# Editing a nanobody against 5-carboxymethyl-2-hydroxymuconate isomerase

The target is 5-carboxymethyl-2-hydroxymuconate isomerase from Robiginitomaculaceae.

Target sequence: MPHIIVEHSKGIAKTLYIQRLLGHLHEAAMAMPALPTGGIRTRAQSFERYRVGDGVLGREFIYITVRIGQGREDATKREIGDVLFKVLTDFTKEHFDAGNPLSLGLELQEIKKDWTWKKNNIHDIIKGTSNG

Starting nanobody, numbered sequentially along the chain: QVQLVESGGGLVQAEGSLRLSCLVSGDVSRIYMMGWYRQAPGKQREFVARIFSFGMIDYADSVRGRFTISKDNSKKTLYLQMGSLQPEDTAVYYCRLMTGKEYWGQGTQVTVSS

All structures here are computed models, and the binding outcomes are predicted from them rather than measured.

## Phenylalanine in place of Arg50, isoleucine in place of Met98

This mutant, edited in CDR2 and CDR3, is strongly disfavored by the calculation relative to the starting nanobody, which remains the reference. Arg50 forms a salt bridge with target Glu79, and Met98 rests against target Ala31 and Pro33. Losing the charge or introducing a stiffer, branched side chain could each hurt, but the mutant cannot be placed reliably on the target.

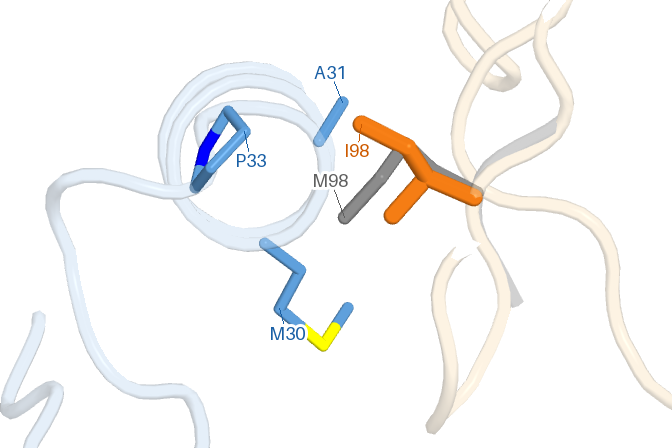
Isoleucine in place of Met98, overlaid on the reference pose near target Met30, Ala31 and Pro33, with the old side chain gray, the new one orange and target residues blue. Only one of the repeated predictions is pictured each time, with dashes for its possible hydrogen bonds; the description keeps to bonds found in a majority of the models.

## Asparagine in place of Phe54

The calculation strongly disfavors asparagine at this CDR2 position. In the reference, the phenylalanine ring lies against His24, Glu27, Ala28 and Val87 on the target's helices. The mutant has no dependable pose, probably because a small, polar amide cannot cover that patch. Phe54 stays.

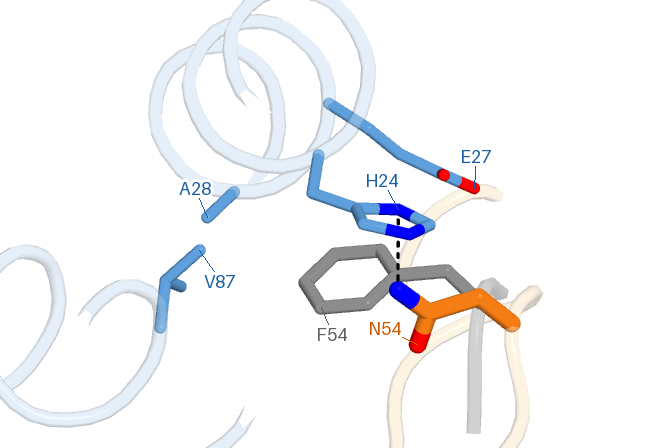
Asparagine in place of Phe54, beside target His24, Glu27, Ala28 and Val87.

## Aspartate in place of Ile57

Aspartate here in CDR2 is favored, and the mutant becomes the reference. Both side chains only graze target Lys86, so the local contacts do not explain the gain. Elsewhere, the binder adds a hydrogen bond from framework Tyr37 to target Glu79, a backbone hydrogen bond between Gly100 and target Ala31, and packing of Phe52 against target Val87. Meanwhile, Phe54 loses target Ala28 and Met98 loses target Pro33.

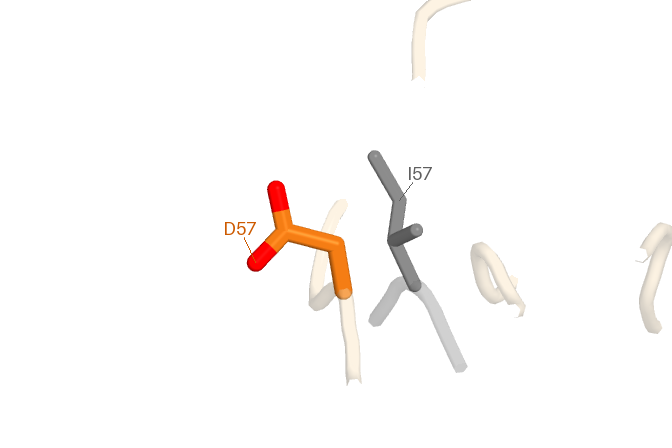
Aspartate in place of Ile57, with no target residue near enough to draw.

## Asparagine in place of Thr99, glycine in place of Lys101

These CDR3 edits are neither favored nor disfavored, and the reference stands. Before and after, position 99 only brushes target Met30 and Ala31, and position 101 does the same at target Ala31 and Pro33. Binder Arg30 also loses its salt bridge to target Glu27, a hint that this bridge is dispensable.

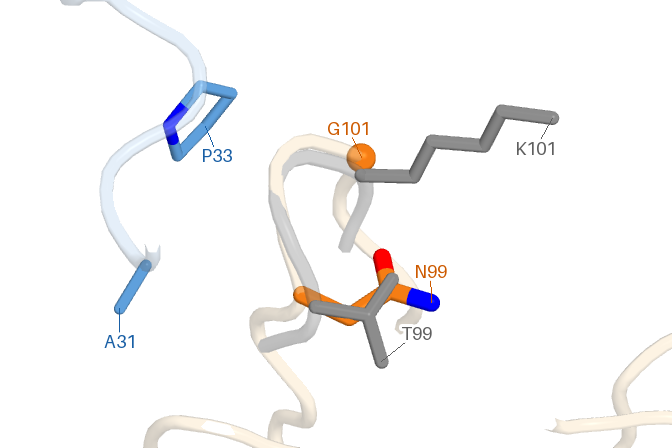
Asparagine in place of Thr99 and glycine in place of Lys101, near target Ala31 and Pro33.

## Serine in place of Arg30, isoleucine in place of Met33

The calculation favors this CDR1 pair, and both edits carry forward. Serine gives up the salt bridge to target Glu27 and makes no lasting contact, while isoleucine keeps methionine's packing against target Ala31. A compact, less flexible hydrophobic side chain may suit that small methyl group, though neither edit can be credited alone.

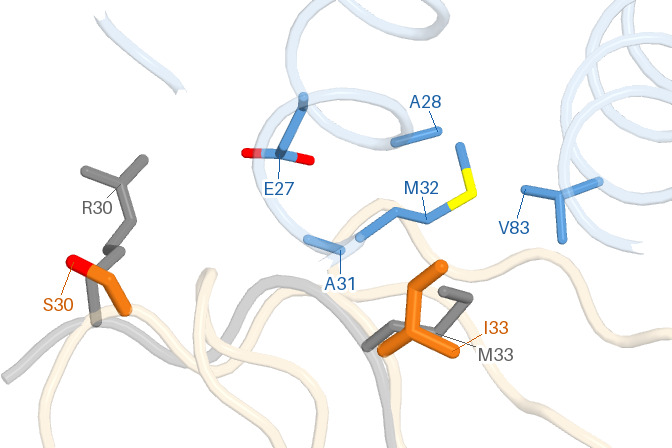
Serine in place of Arg30 and isoleucine in place of Met33, with target Glu27, Ala28, Ala31, Met32 and Val83.

## Glutamine in place of Ser53, aspartate in place of Glu102

This mutant comes out about level with the reference and is not kept. In CDR2, glutamine preserves serine's hydrogen bond to target Glu27. In CDR3, aspartate lies against target Pro33 as glutamate does. Nearby contacts shift, but each replacement does its predecessor's job, which may explain the tie.

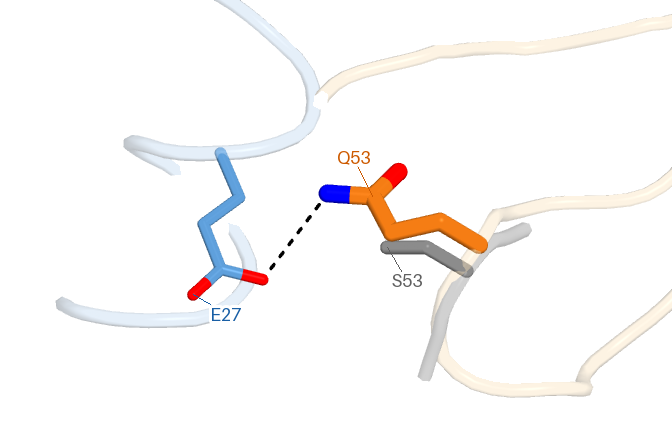
Glutamine in place of Ser53, beside target Glu27.

## Isoleucine in place of Asp57

The calculation is indifferent to restoring isoleucine, so Asp57 stays in the reference. Either residue makes only glancing contact with target Lys86. Aspartate's earlier advantage does not show now that CDR1 has changed, so it may depend on the surrounding sequence, and it is weak evidence that this position needs a negative charge.

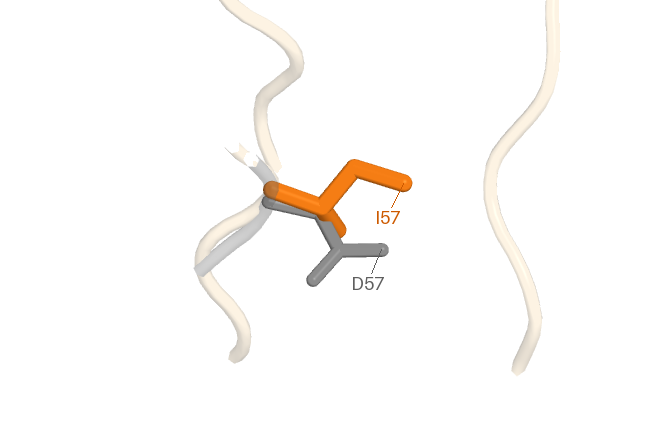
Isoleucine in place of Asp57, with no target residue within drawing range.

## Arginine in place of Tyr32, isoleucine in place of Phe52

Together, these edits are disfavored and are dropped. Tyr32 in CDR1 covers target Glu27, Met30 and Ala31, whereas arginine hardly reaches Ala31. In CDR2, Phe52 meets target Ala28, Val83 and Val87, whereas isoleucine leans on target Lys86. Binder Met56 also loses its packing against target Lys86 and Val87. Poorer nonpolar coverage is a plausible cause, but each edit's share is unknown.

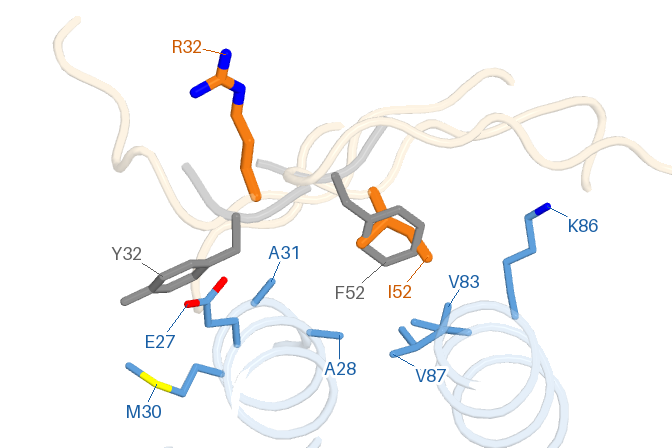
Arginine in place of Tyr32 and isoleucine in place of Phe52, among target residues including Glu27, Ala31, Val83 and Lys86.

## Leucine in place of Tyr32, arginine in place of Phe54

Replacing both aromatic residues is heavily disfavored, and the reference is unchanged. Tyr32 normally contacts target Glu27, Met30 and Ala31, and Phe54 contacts target His24 and Glu27. Arginine could in principle pair with that glutamate, yet no credible pose emerges. As with asparagine at 54, losing the phenyl ring may be enough to explain the result.

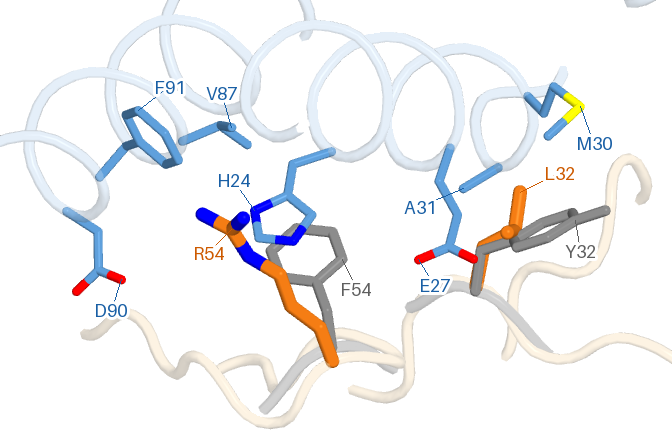
Leucine in place of Tyr32 and arginine in place of Phe54, overlaid on the reference pose near target His24, Glu27, Met30, Ala31 and Val87.

## Valine in place of Phe52, glutamate in place of Asp57

This CDR2 pair is favored by the calculation and becomes the reference. Valine gives up the ring's contacts with target Ala28, Val83 and Val87, and glutamate, like aspartate, only skims target Lys86. The edited residues' own contacts therefore do not explain the gain. However, binder Ile31 now reaches target Ala31, and Phe54 reaches target Val87. A smaller residue at 52 may let its neighbors settle, but this is uncertain, since both valine and isoleucine appear there only alongside other edits, with opposite outcomes.

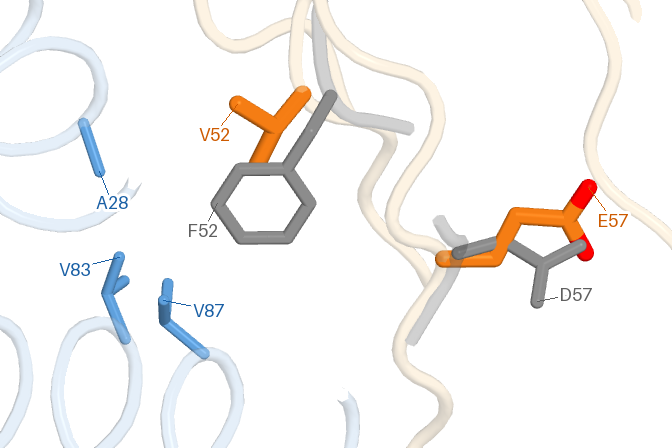
Valine in place of Phe52 and glutamate in place of Asp57, with target Ala28, Val83 and Val87.

## Isoleucine in place of Tyr32

The calculation disfavors this single CDR1 edit, so Tyr32 stays. In the current reference, tyrosine has only a slight contact with target Ala31, while isoleucine presses against target Glu27, Met30 and Ala31. Binder Ile31, however, loses exactly those partners. The new side chain seems to displace its neighbor, which shows why an edit's own contacts can mislead.

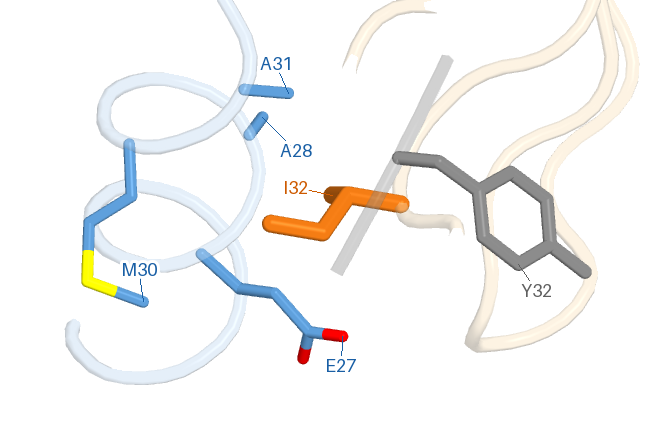
Isoleucine in place of Tyr32, beside target Glu27, Ala28, Met30 and Ala31.

## Leucine in place of Asp58

Leucine at this CDR2 site is strongly disfavored and is set aside. Asp58 lies against target Lys86, where its negative charge may be welcome. The mutant docks differently, with leucine against target Ala31, Met32 and Val83. Swapping a charge for a hydrophobic group may draw the binder into a poorer arrangement.

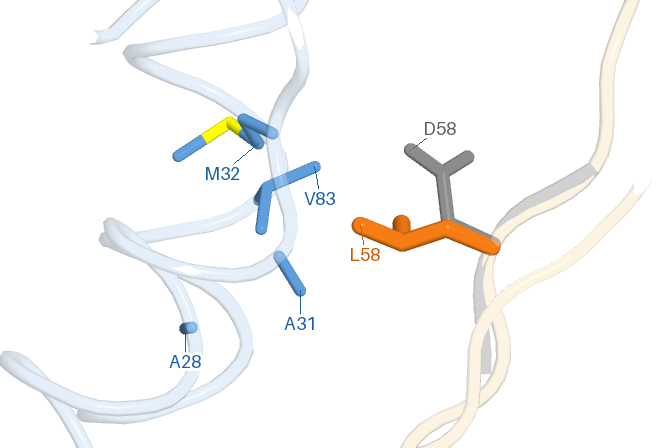
Leucine in place of Asp58, with the old binder overlaid on the new pose near target Ala28, Ala31, Met32 and Val83.

## Glutamate in place of Met56

By a wide margin, the calculation disfavors glutamate here in CDR2, and Met56 is retained. Methionine stretches across target Lys86, Val87 and Asp90. Glutamate keeps only the Asp90 contact, bringing negative charges together. Repulsion and lost packing probably both contribute, and the hydrogen bond from binder Ser53 to target Glu27 also disappears.

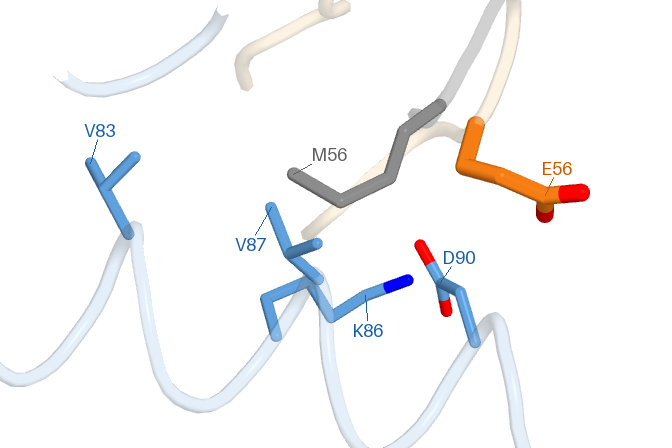
Glutamate in place of Met56, beside target Val83, Lys86, Val87 and Asp90.

## Tyrosine in place of both Ser30 and Arg50

The double tyrosine mutant is strongly disfavored, leaving the reference as it is. Ser30 sits at the fringe near target Glu27, while Arg50 now rests against target Val83. The mutant has no trustworthy pose. Both mutants that put a ring at 50 fare badly, which casts suspicion on that position, although each carries another edit.

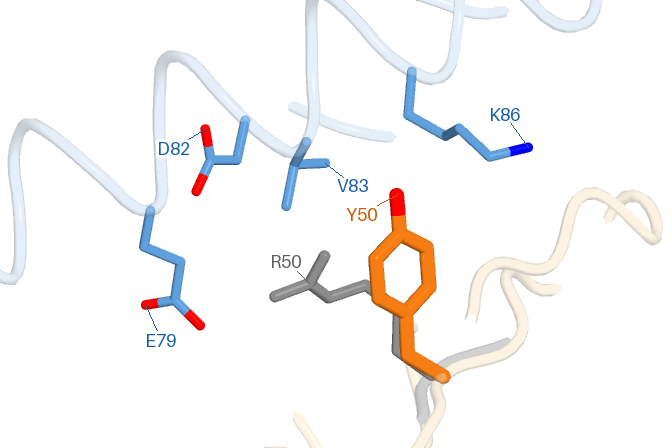
Tyrosine in place of Arg50, near target Glu79, Asp82, Val83 and Lys86.

## Histidine in place of Phe54, tyrosine in place of Gly100

The calculation sharply disfavors this pair, and neither edit is kept. Phe54 covers target His24, Glu27 and Val87, and Gly100 in CDR3 forms a backbone hydrogen bond with target Ala31. Histidine may be too polar for the first role and tyrosine too bulky for the second, but there is no reliable complex to check this against.

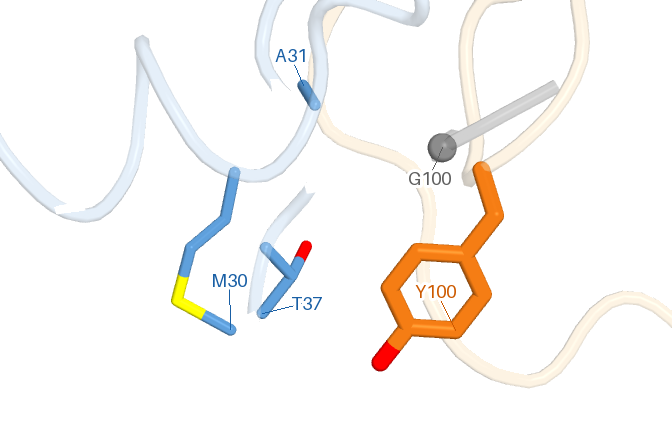
Tyrosine in place of Gly100, overlaid on the reference pose near target Met30, Ala31 and Thr37.

## Tryptophan in place of Ile33

This CDR1 edit is heavily disfavored, so Ile33 remains. Isoleucine contacts target Ala31, while tryptophan also reaches target Met32 and Glu79, and binder Arg50 regains its salt bridge to that glutamate. In exchange, binder Ile31 loses target Ala31, and binder Ser53 and Phe54 lose target Glu27. The large ring appears to wedge its neighbors away from that helix.

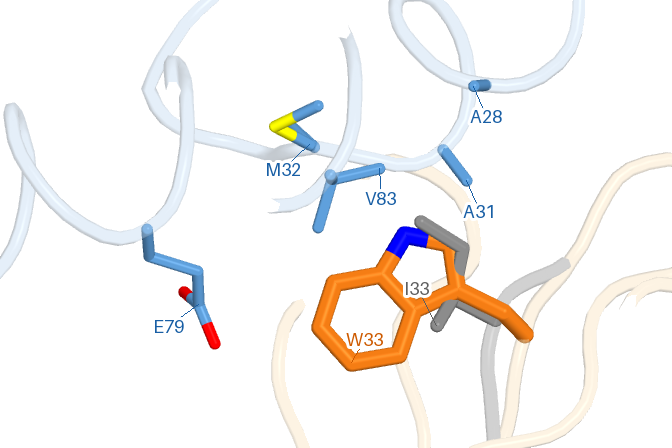
Tryptophan in place of Ile33, among target Ala28, Ala31, Met32, Glu79 and Val83.

## Alanine in place of Gly100, proline in place of Lys101

These CDR3 edits are strongly disfavored by the calculation and are not adopted. The backbone hydrogen bonds from binder Thr99 and Gly100 to target Ala31 vanish. Alanine only grazes target Pro33, and proline loses even lysine's light contact there. Both edits restrict the backbone, so the loop probably cannot take the shape those bonds require.

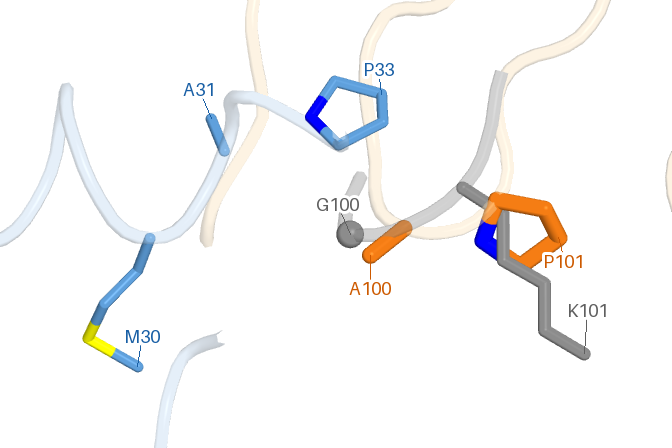
Alanine in place of Gly100 and proline in place of Lys101, near target Met30, Ala31 and Pro33.

## The resulting nanobody

The best design overall is: QVQLVESGGGLVQAEGSLRLSCLVSGDVSSIYIMGWYRQAPGKQREFVARIVSFGMEDYADSVRGRFTISKDNSKKTLYLQMGSLQPEDTAVYYCRLMTGKEYWGQGTQVTVSS

It carries serine in place of Arg30, isoleucine in place of Met33, valine in place of Phe52 and glutamate in place of Ile57. The calculation strongly favors it over the start and models its interface with confidence.

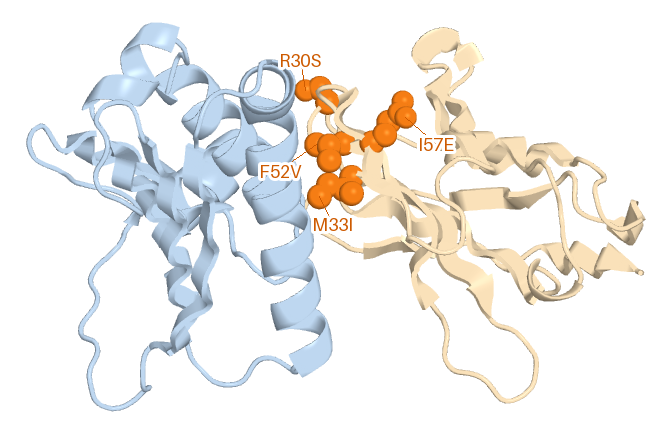
The whole final complex, with the target pale blue, the binder pale orange and the side chains that differ from the start as orange spheres.

## What this target wants from a binder

The predictions favor hydrophobic CDR2 side chains across the target's helices: Phe54 against target His24, Glu27 and Val87, and Met56 against target Lys86, Val87 and Asp90. Around target Ala31 they favor compact packing by binder Ile31 and Ile33, with Tyr32 retained between them. Binder Met98 covers the adjoining target loop at Met32 and Pro33.

Polar contacts complete the modeled interface. Binder Ser53 hydrogen-bonds to target Glu27, a role glutamine also appears to fill. Binder Tyr37 and Arg96 engage target Glu79, Asp58 lies against target Lys86, and the backbone of Thr99 and Gly100 bonds to target Ala31. Binder positions 30 and 57 seem more tolerant.

Single edits argue against a small polar residue at binder position 54, a negative charge at 56, leucine at 58, isoleucine at 32 and a bulky ring at 33. Paired edits suggest, less firmly, keeping Arg50 and leaving the backbone at 100 and 101 flexible. Above all, the predictions favor side chains that fit without costing their neighbors their contacts.